# Mutating a nanobody against a DUF3108 domain-containing protein

The target, a DUF3108 domain-containing protein from Gammaproteobacteria: MSTSSRAIICILTLVLVSFSEAQTPPQYSLDYQANANGITAKANRSLILQDDQTLHLNNTLEASLGGHLVTRIEQNSIFEITDNQLRPTIYSYQQTGLAQETQTINYNWGALVAISVENEKRWRIELSSSTFDQLSHQAALQQALINGTPNLEFPVIDEDEIETYRYRAINEEVINTPLGAFNATAVERVRNDEGRSTVFWLANDWQFVLIRMEQTDSGLTIVLELNEGTVEGTAMVPLN

The starting nanobody (VHH): EVQLVESGGGLVQAGGSLRLSCVASGITKFAEMMAWYRQPPGNERDWVATIFGDEKIAADSVKGRFTVSRDNAKNTLYLQMNSLEPEDTATYYCWDFNHKIWGQGTLVTVSS

Modelled complex:
């Protein structure tokens, strides 16, 4: 009799969960712009499901100061969804201009090892059951918001170690972008380093795709805002 | 650690000139890309001018009046400010794009 409540709870939980499959992340292509304090930036972000069932997340940024291109950044993450978990397989980062930097991470989930390479430096990192790269953890954040998950923590390989990236939802609001107004959830990155801040605005009505990002580093603030985009092949339309 | 120290600020009448300096220390090589920013009282920092190699770029608001230059042998960045206007009143900062550091700033006050 006393064990029946635990068995009933487990049975009910199993019934509710066992018939709910993890959904494939939405495909999208999003273009952003920034223009403040002498900084002009163009960015693109896309998530595409490939024929081999891998997901390709690409992020590009070109930043100019006073009309001169000062840096270009390109990030790529290839990942798959296995057992309701996002598992990156390859991550790459390339920066030119202000700095010359390359990073790659190759994940071997069978051996629970990743090989991280930055320029000429190479590291072997032991994987846990949930480990992301600097780009794919943002896809995991998006999925967590779609699912209504209250705590947002993601183990991320950062050069030579795994660092837990932590986020907090701070409000819901209507924001204005160059494309128009959208309902959004604002999410900030929680850091001990007060010299940097990052806030994402994710569109509630468009499966929480990123529509605005504000980043402050060393007293400089850049705001990227959605200029146009598609989600699941549908052009994004602002609120009336 | 790397430090940037600005100097040359002060009080000047409209139409006057000032030359600001920024000295880098704690590094063996001055960053190739350096900039001047300014912060007017109660406002955010605004970009003023950038030097990248031999190229010099200035914000439209100061173009033709302000000139950025550098002396690599002295690890020093300069801002020559001519035809100063009251709107140029601000704390001026140099910025190192490689080390991502600011100096402490030098105050420029332009009186009418």
């Amino acid at each position: 009799m006393s064990t029946s409540s635990r068995a009933i709870i487990c049975i009910l939980t199993l019934v509710l969960v066992s018939f709910s499959e993890a959904q494939t992340p939405p495909q999208y292509s999003l273009d952003y712009q920034a223009n403040a304090n002498g900084i002009t930036a163009k960015a693109n972000r896309s998530l595409i499901l490939q024929d081999d069932q891998t997901l390709h997340l690409n992020n590009t940024l070109e930043a100019s100061l006073g009309g001169h291109l000062v840096t270009r950044i390109e990030q790529n993450s290839i990942f798959e969804i296995t057992d309701n978990q996002l598992r990156p397989t390859i991550y790459s980062y390339q920066q030119t201009g202000l700095a010359q930097e390359t990073q790659t991470i190759n994940y071997n989930w069978g051996a629970l090892v990743a090989i991280s390479v930055e320029n000429e430096k190479r590291w072997r990192i032991e994987l846990s059951s949930s480990t992301f790269d600097q780009l794919s953890h943002q896809a995991a954040l998006q999925q967590a918001l779609i699912n209504g998950t209250p705590n947002l923590e993601f183990p991320v390989i950062d050069e030579d170690e795994i660092e837990t990236y932590r986020y907090r939802a701070i409000n819901e609001e209507v924001i204005n972008t160059p494309l128009g107004a959208f309902n959004a959830t604002a999410v900030e990155r929680v850091r001990n380093d007060e010299g940097r801040s990052t806030v994402f605005w994710l569109a509630n009505d468009w499966q929480f795709v990123l529509i605005r990002m504000e980043q402050t580093d060393s007293g400089l603030t850049i705001v990227l805002e959605l200029n146009e985009g598609t989600v699941e092949g549908t052009a994004m339309v602002p609120l009336n | 650690e790397v430090q940037l120290v600005e100097s040359g600020g002060g009080l000047v009448q409209a139409g006057g000139s000032l030359r600001l300096s920024c000295v880098a220390s704690g590094i063996t090589k001055f960053a190739e890309m350096m900039a001047w920013y300014r912060q007017p009282p109660g406002n955010e920092r605004d970009w003023v001018a950038t030097i990248f190699g031999d190229e010099k770029i200035a914000a439209d608001s100061v173009k033709g009046r302000f000139t950025v230059s550098r002396d690599n042998a002295k690890n020093t960045l300069y801002l020559q400010m001519n035809s100063l206007e009251p709107e140029d009143t601000a704390t001026y900062y140099c910025w190192d794009f490689n080390h991502k550091i600011w100096g402490q700033g030098t105050l420029v006050t332009v009186s009418s």

The site was largely hydrophobic, with target I39, L65, L69, V70 and L220 on strands and target L98 in a loop. Target N37, H68, D217 and S218 supplied polar groups, and target G38 and G66 sat in loops. The nanobody used its framework as well as its CDRs: W47 lay against target N37 and G38, Y37 and W102 against target L220.

Numbering is sequential along each chain rather than by an antibody scheme, and residues not marked as the target's are the nanobody's. All structures and outcomes here were computed by a prediction model, not measured.

## E55→S

In CDR2, E55 rested against target H68 and hydrogen-bonded to it. With serine there, computed binding was about the same, and the starting design remained the parent sequence. Serine kept the contact without the hydrogen bond, suggesting that the bond contributed little.

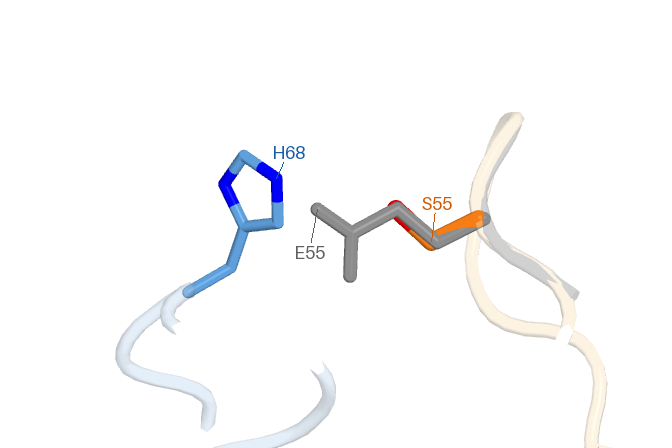
E55→S beside target H68, with the old binder laid onto the new pose, the old side chain gray, the new one orange and the target blue. Throughout, dashed lines are the polar contacts of just the one model drawn; only those that persist from model to model count as bonds in the text.

## E55→V

This candidate replaced the same glutamate, the partner of target H68, with valine. Predicted affinity was higher, and it became the parent sequence. V55 touched target L65 as well as H68, so a compact hydrophobic side chain probably helped by reaching the leucine.

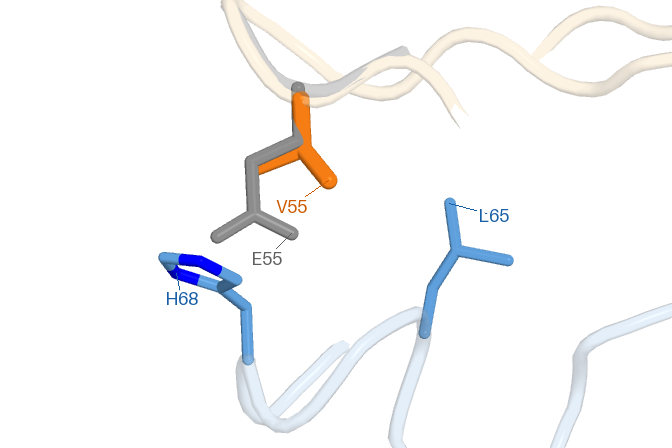
E55→V with target L65 and H68, the old binder overlaid on the new pose.

## K100→N

K100 in CDR3 formed a salt bridge with target D217. Asparagine was predicted to weaken binding greatly and was not kept. The complex could not be modelled reliably, but a short, neutral amide cannot form that ion pair, which was the likely cost.

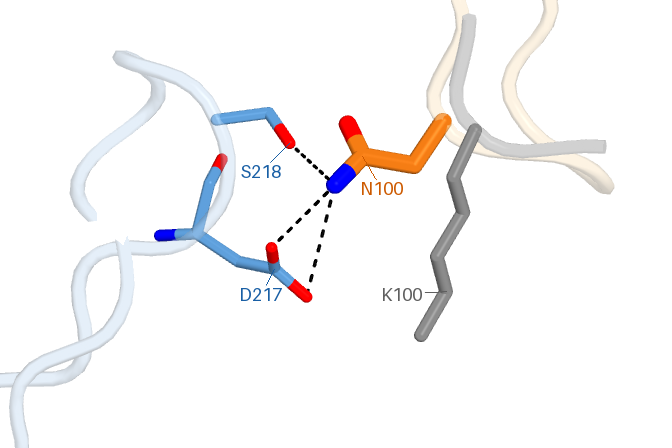
K100→N near target D217 and S218.

## T50→V

T50 in CDR2 sat against target L65. With valine, computed binding went down sharply, so threonine stayed. No dependable pose emerged to explain the drop. Since the two residues are nearly the same shape, the hydroxyl may have mattered.

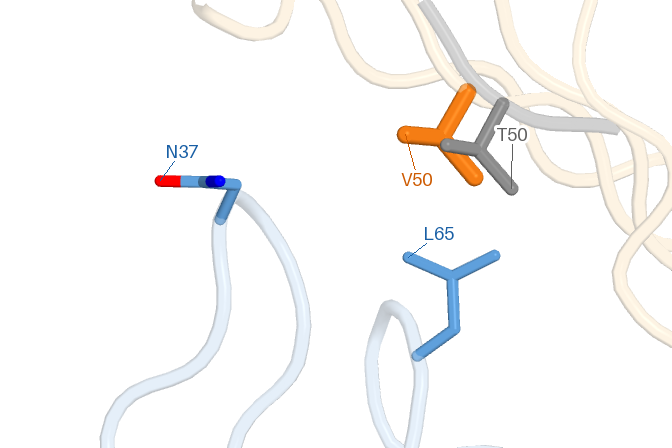
T50→V with target N37 and L65.

## M33→L + F52→Y + N98→V

M33 in CDR1 contacted target I39, V70 and L98, F52 in CDR2 touched target V70, and N98 in CDR3 had no consistent partner. Together, the mutations were predicted to strengthen binding greatly, and this candidate became the parent sequence.

L33 kept methionine's contacts, Y52 added target L65, and V98 met target L98. Elsewhere, W47 and T50 gained hydrogen bonds to the backbone of target N37. Fuller hydrophobic coverage and backbone anchoring plausibly explained the gain, though this candidate could not assign it to any one mutation.

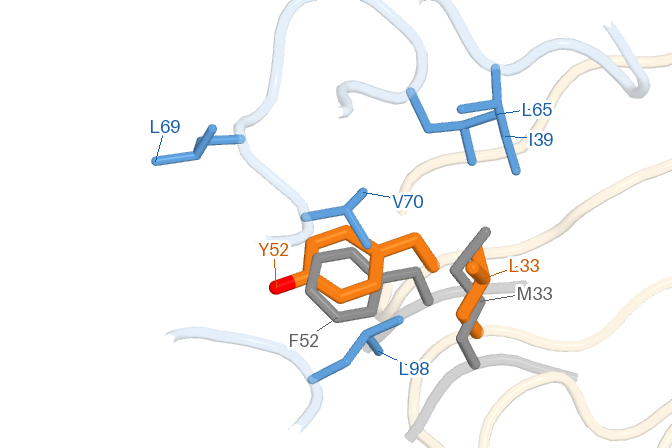
M33→L and F52→Y among target I39, L65, L69, V70 and L98.

## K100→N on the updated parent sequence

K100 still paired with target D217 when asparagine was tried again. Predicted affinity was much lower, and lysine was retained. Again there was no trustworthy pose. The added contacts elsewhere apparently could not make up for the lost charge pair.

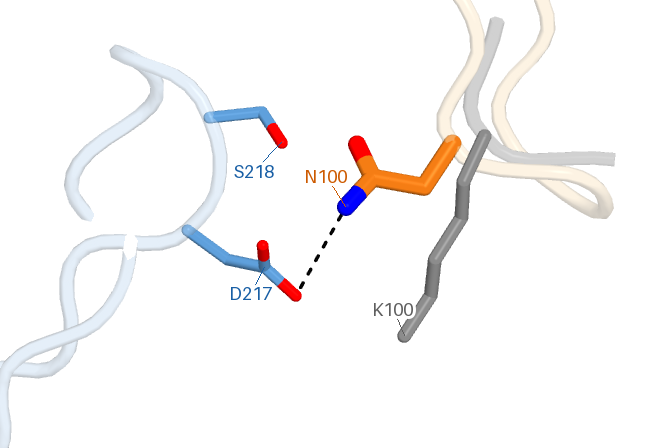
K100→N alongside target D217 and S218.

## L33→V + I57→W + V98→W

L33 lay against target I39, V70 and L98, I57 in CDR2 against target L65 and G66, and V98 against target L98. The combination was predicted to destabilize the complex severely and was dropped. The pose was too uncertain to read. Two bulky tryptophans may have crowded the interface, or valine may have been too short at 33.

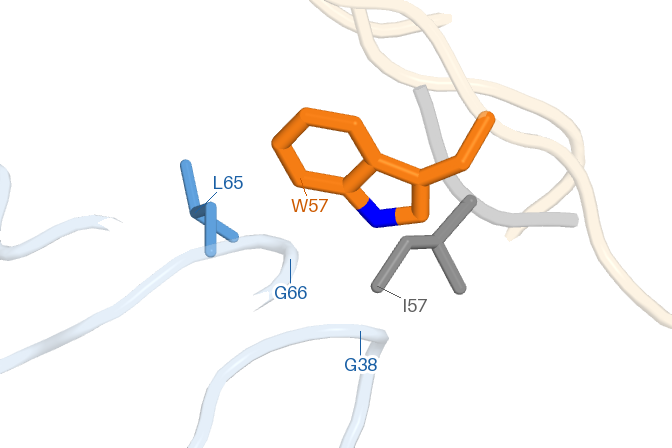
I57→W near target G38, L65 and G66.

## T50→V on the updated parent sequence

T50 now hydrogen-bonded to the backbone of target N37 besides touching target L65. Valine was expected to reduce affinity, and the parent sequence stood. V50 still reached the leucine but had no hydroxyl for the backbone bond, which probably accounted for the loss.

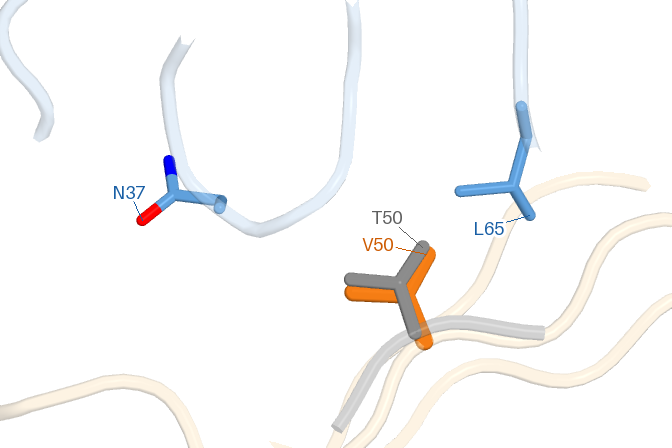
T50→V beside target N37 and L65.

## Y52→F

Y52 contacted target L65 and V70. Reverting it to phenylalanine left predicted affinity essentially unchanged, and tyrosine stayed. F52 made the same contacts, so the ring seemed to do the work. This pointed to M33→L, N98→V or both as the source of the earlier gain.

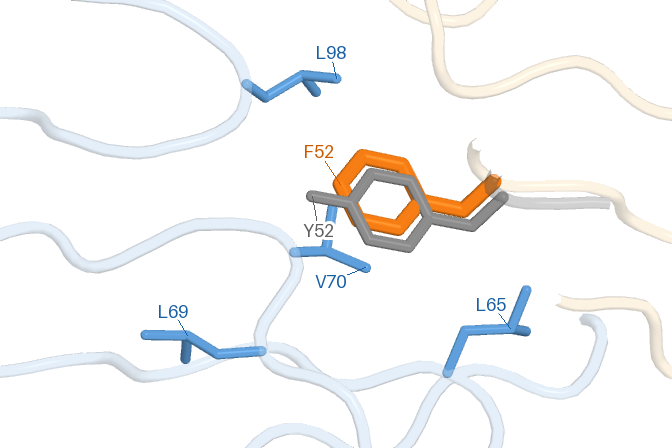
Y52→F with target L65, L69, V70 and L98.

## T50→L + F97→I + K100→T

T50 engaged target L65 and the backbone of target N37, F97 in CDR3 touched target I39, and K100 paired with target D217. Computed binding went down steeply, and none of the mutations was carried forward.

The nanobody adopted a different pose. L50 met target L65 and L98, I97 touched target I39 and L220 while its backbone hydrogen-bonded to target N37, and T100 lay against that asparagine. These contacts apparently did not compensate for losing the salt bridge and T50's hydrogen bond.

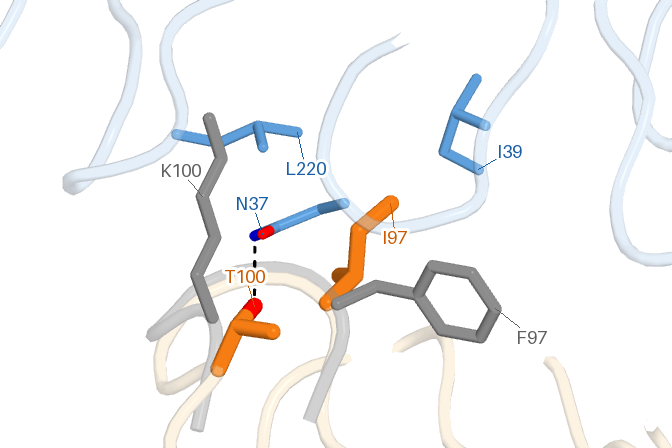
F97→I and K100→T with target N37, I39 and L220, the old binder superposed on the new pose.

## L33→I

L33 spanned target I39, V70 and L98. Its isomer isoleucine was predicted to weaken binding substantially, so leucine remained. I33 no longer reached target I39, and T50 lost its bond to the backbone of target N37. Branching next to the main chain probably fitted this spot poorly, despite equal size and similar hydrophobicity.

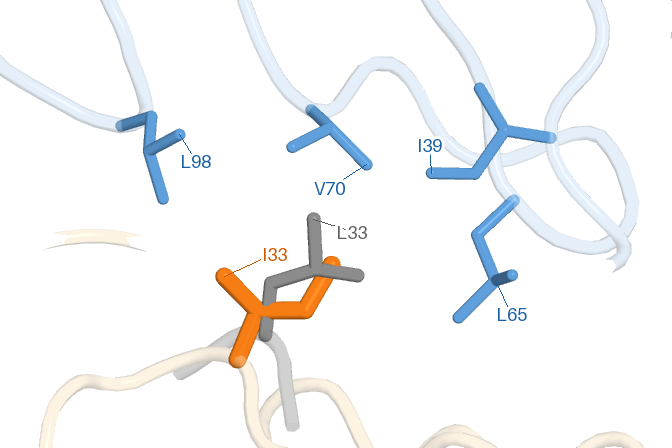
L33→I among target I39, L65, V70 and L98.

## V55→L

V55 rested on target L65 and H68. Predicted affinity was lower with leucine, which was not adopted. L55 touched only the histidine, Y52 also lost target L65, and W47 lost its bond to the backbone of target N37. The longer side chain may have nudged its neighbours out of position.

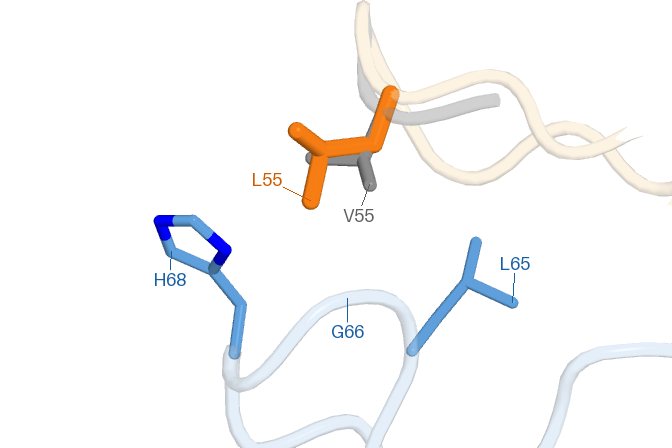
V55→L near target L65, G66 and H68.

## A31→S

A31 in CDR1 made no lasting contact with the target. Computed binding held roughly level with serine, and the parent sequence was unchanged. S31 found no steady partner either, consistent with a position outside the interface.

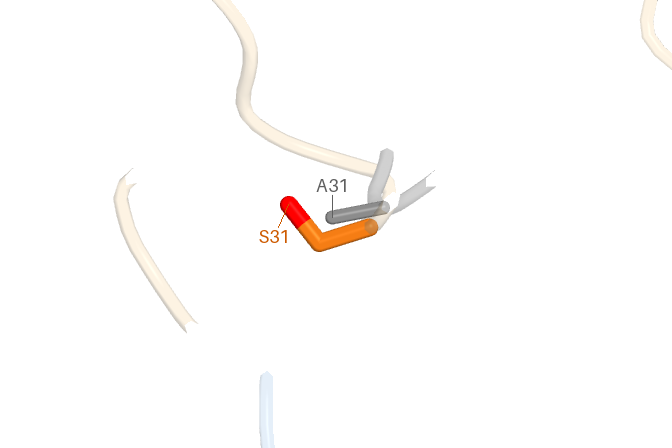
A31→S, with no target residue near enough to draw.

## L33→I + T50→G + Y52→L

L33 covered target I39, V70 and L98, T50 engaged target N37 and L65, and Y52 touched target L65 and V70. The set was expected to reduce affinity and was discarded.

I33 again missed target I39, G50 only grazed target L65, and L52 contacted target H68 and V70. V55 lost target L65, while W47 traded its hydrogen bond for contacts with target L65 and G66. Y37's hydrogen bond to target N37 moved to that residue's backbone. The drop was smaller than with L33→I alone, perhaps because this repacking partly accommodated isoleucine.

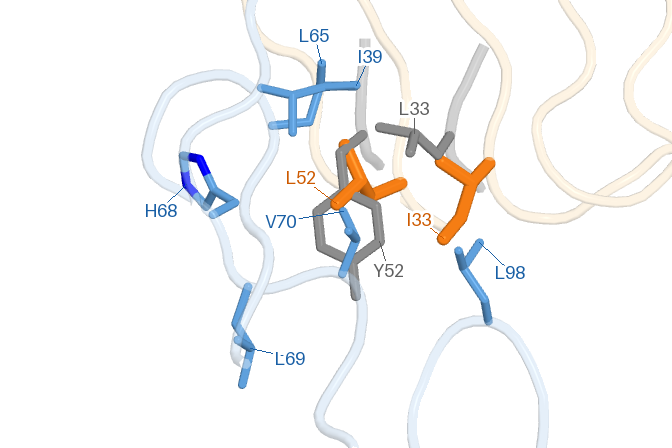
Y52→L and L33→I with target I39, L65, H68, L69, V70 and L98.

## L33→V + Y52→S + F97→Y

Between them, L33, Y52 and F97 covered target I39, L65, V70 and L98. Predicted affinity was far lower for this candidate, and it was set aside. Without a reliable pose the cause was unclear, although smaller or more polar side chains would plausibly cover that hydrophobic patch less well.

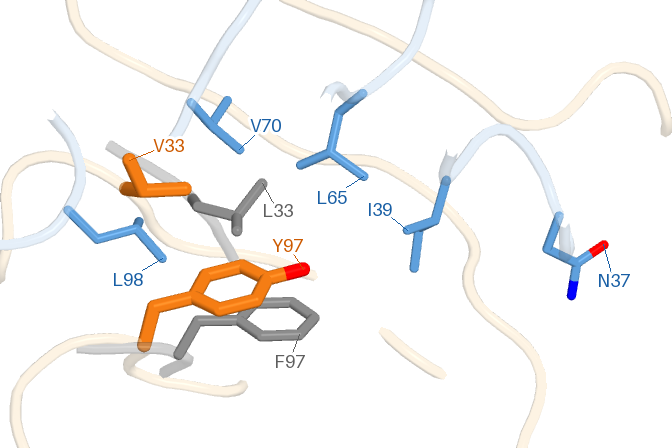
L33→V and F97→Y near target N37, I39, L65, V70 and L98.

## I51→P + Y52→H + I57→E

In CDR2, I51 brushed target L65, Y52 contacted target L65 and V70, and I57 lay on target L65 and G66. The mutations were predicted to destabilize the complex greatly and were not kept.

P51 had no stable contact, H52 touched target H68, and E57 kept only target G66. W47 and T50 lost their bonds to the backbone of target N37, although Y37's bond shifted onto that backbone and F97 picked up target L65. Proline may have distorted CDR2, and the polar replacements probably suited the leucine poorly.

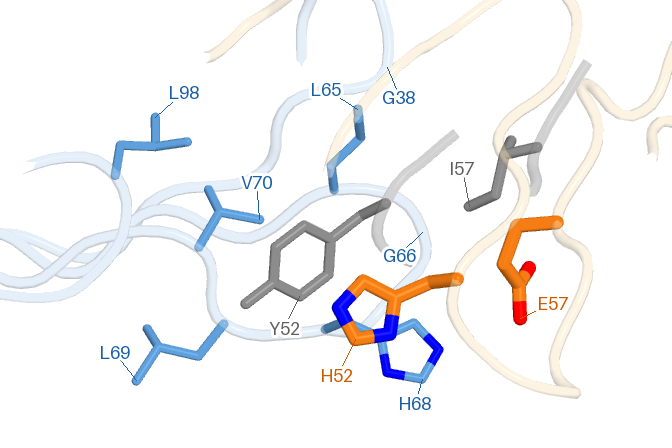
Y52→H and I57→E with target G38, L65, G66, H68, L69, V70 and L98.

## The resulting design and what the predictions favored

The best design carried M33→L + F52→Y + E55→V + N98→V. Its computed binding was far stronger than the starting nanobody's, with moderate confidence in the modelled interface.

Its sequence: EVQLVESGGGLVQAGGSLRLSCVASGITKFAELMAWYRQPPGNERDWVATIYGDVKIAADSVKGRFTVSRDNAKNTLYLQMNSLEPEDTATYYCWDFVHKIWGQGTLVTVSS

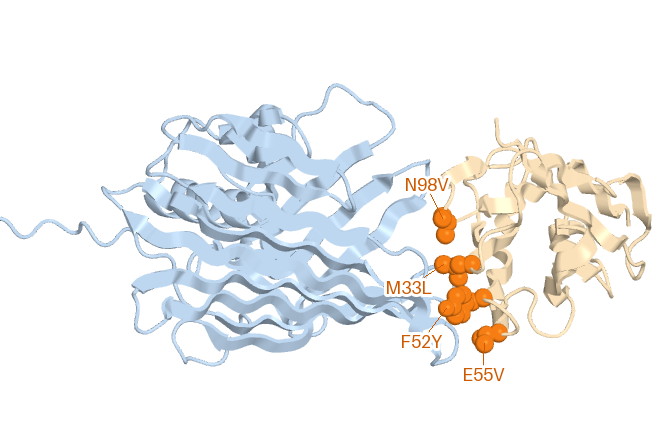
The whole final complex, with the target pale blue, the nanobody pale orange and the side chains that differ from the start as orange spheres.

The predictions favored closely fitted hydrophobic coverage of target I39, L65, V70 and L98: leucine at 33, phenylalanine or tyrosine at 52, and valine at 55. I57, F97 and V98 completed that surface, though none was tested alone. Among polar contacts, they favored lysine at 100 opposite target D217 and threonine at 50 against the backbone of target N37. The aromatics Y37, W47, W95 and W102 collectively engaged target N37, G38, S218 and L220, but were never varied.

The single mutations to avoid, by these predictions, were K100→N, T50→V, L33→I and V55→L. Combinations with tryptophans at 57 and 98, or with serine or histidine at 52, also fared poorly. Hydrophobicity alone appeared insufficient at this site, where side-chain length, branching and a few polar anchors all shaped predicted affinity.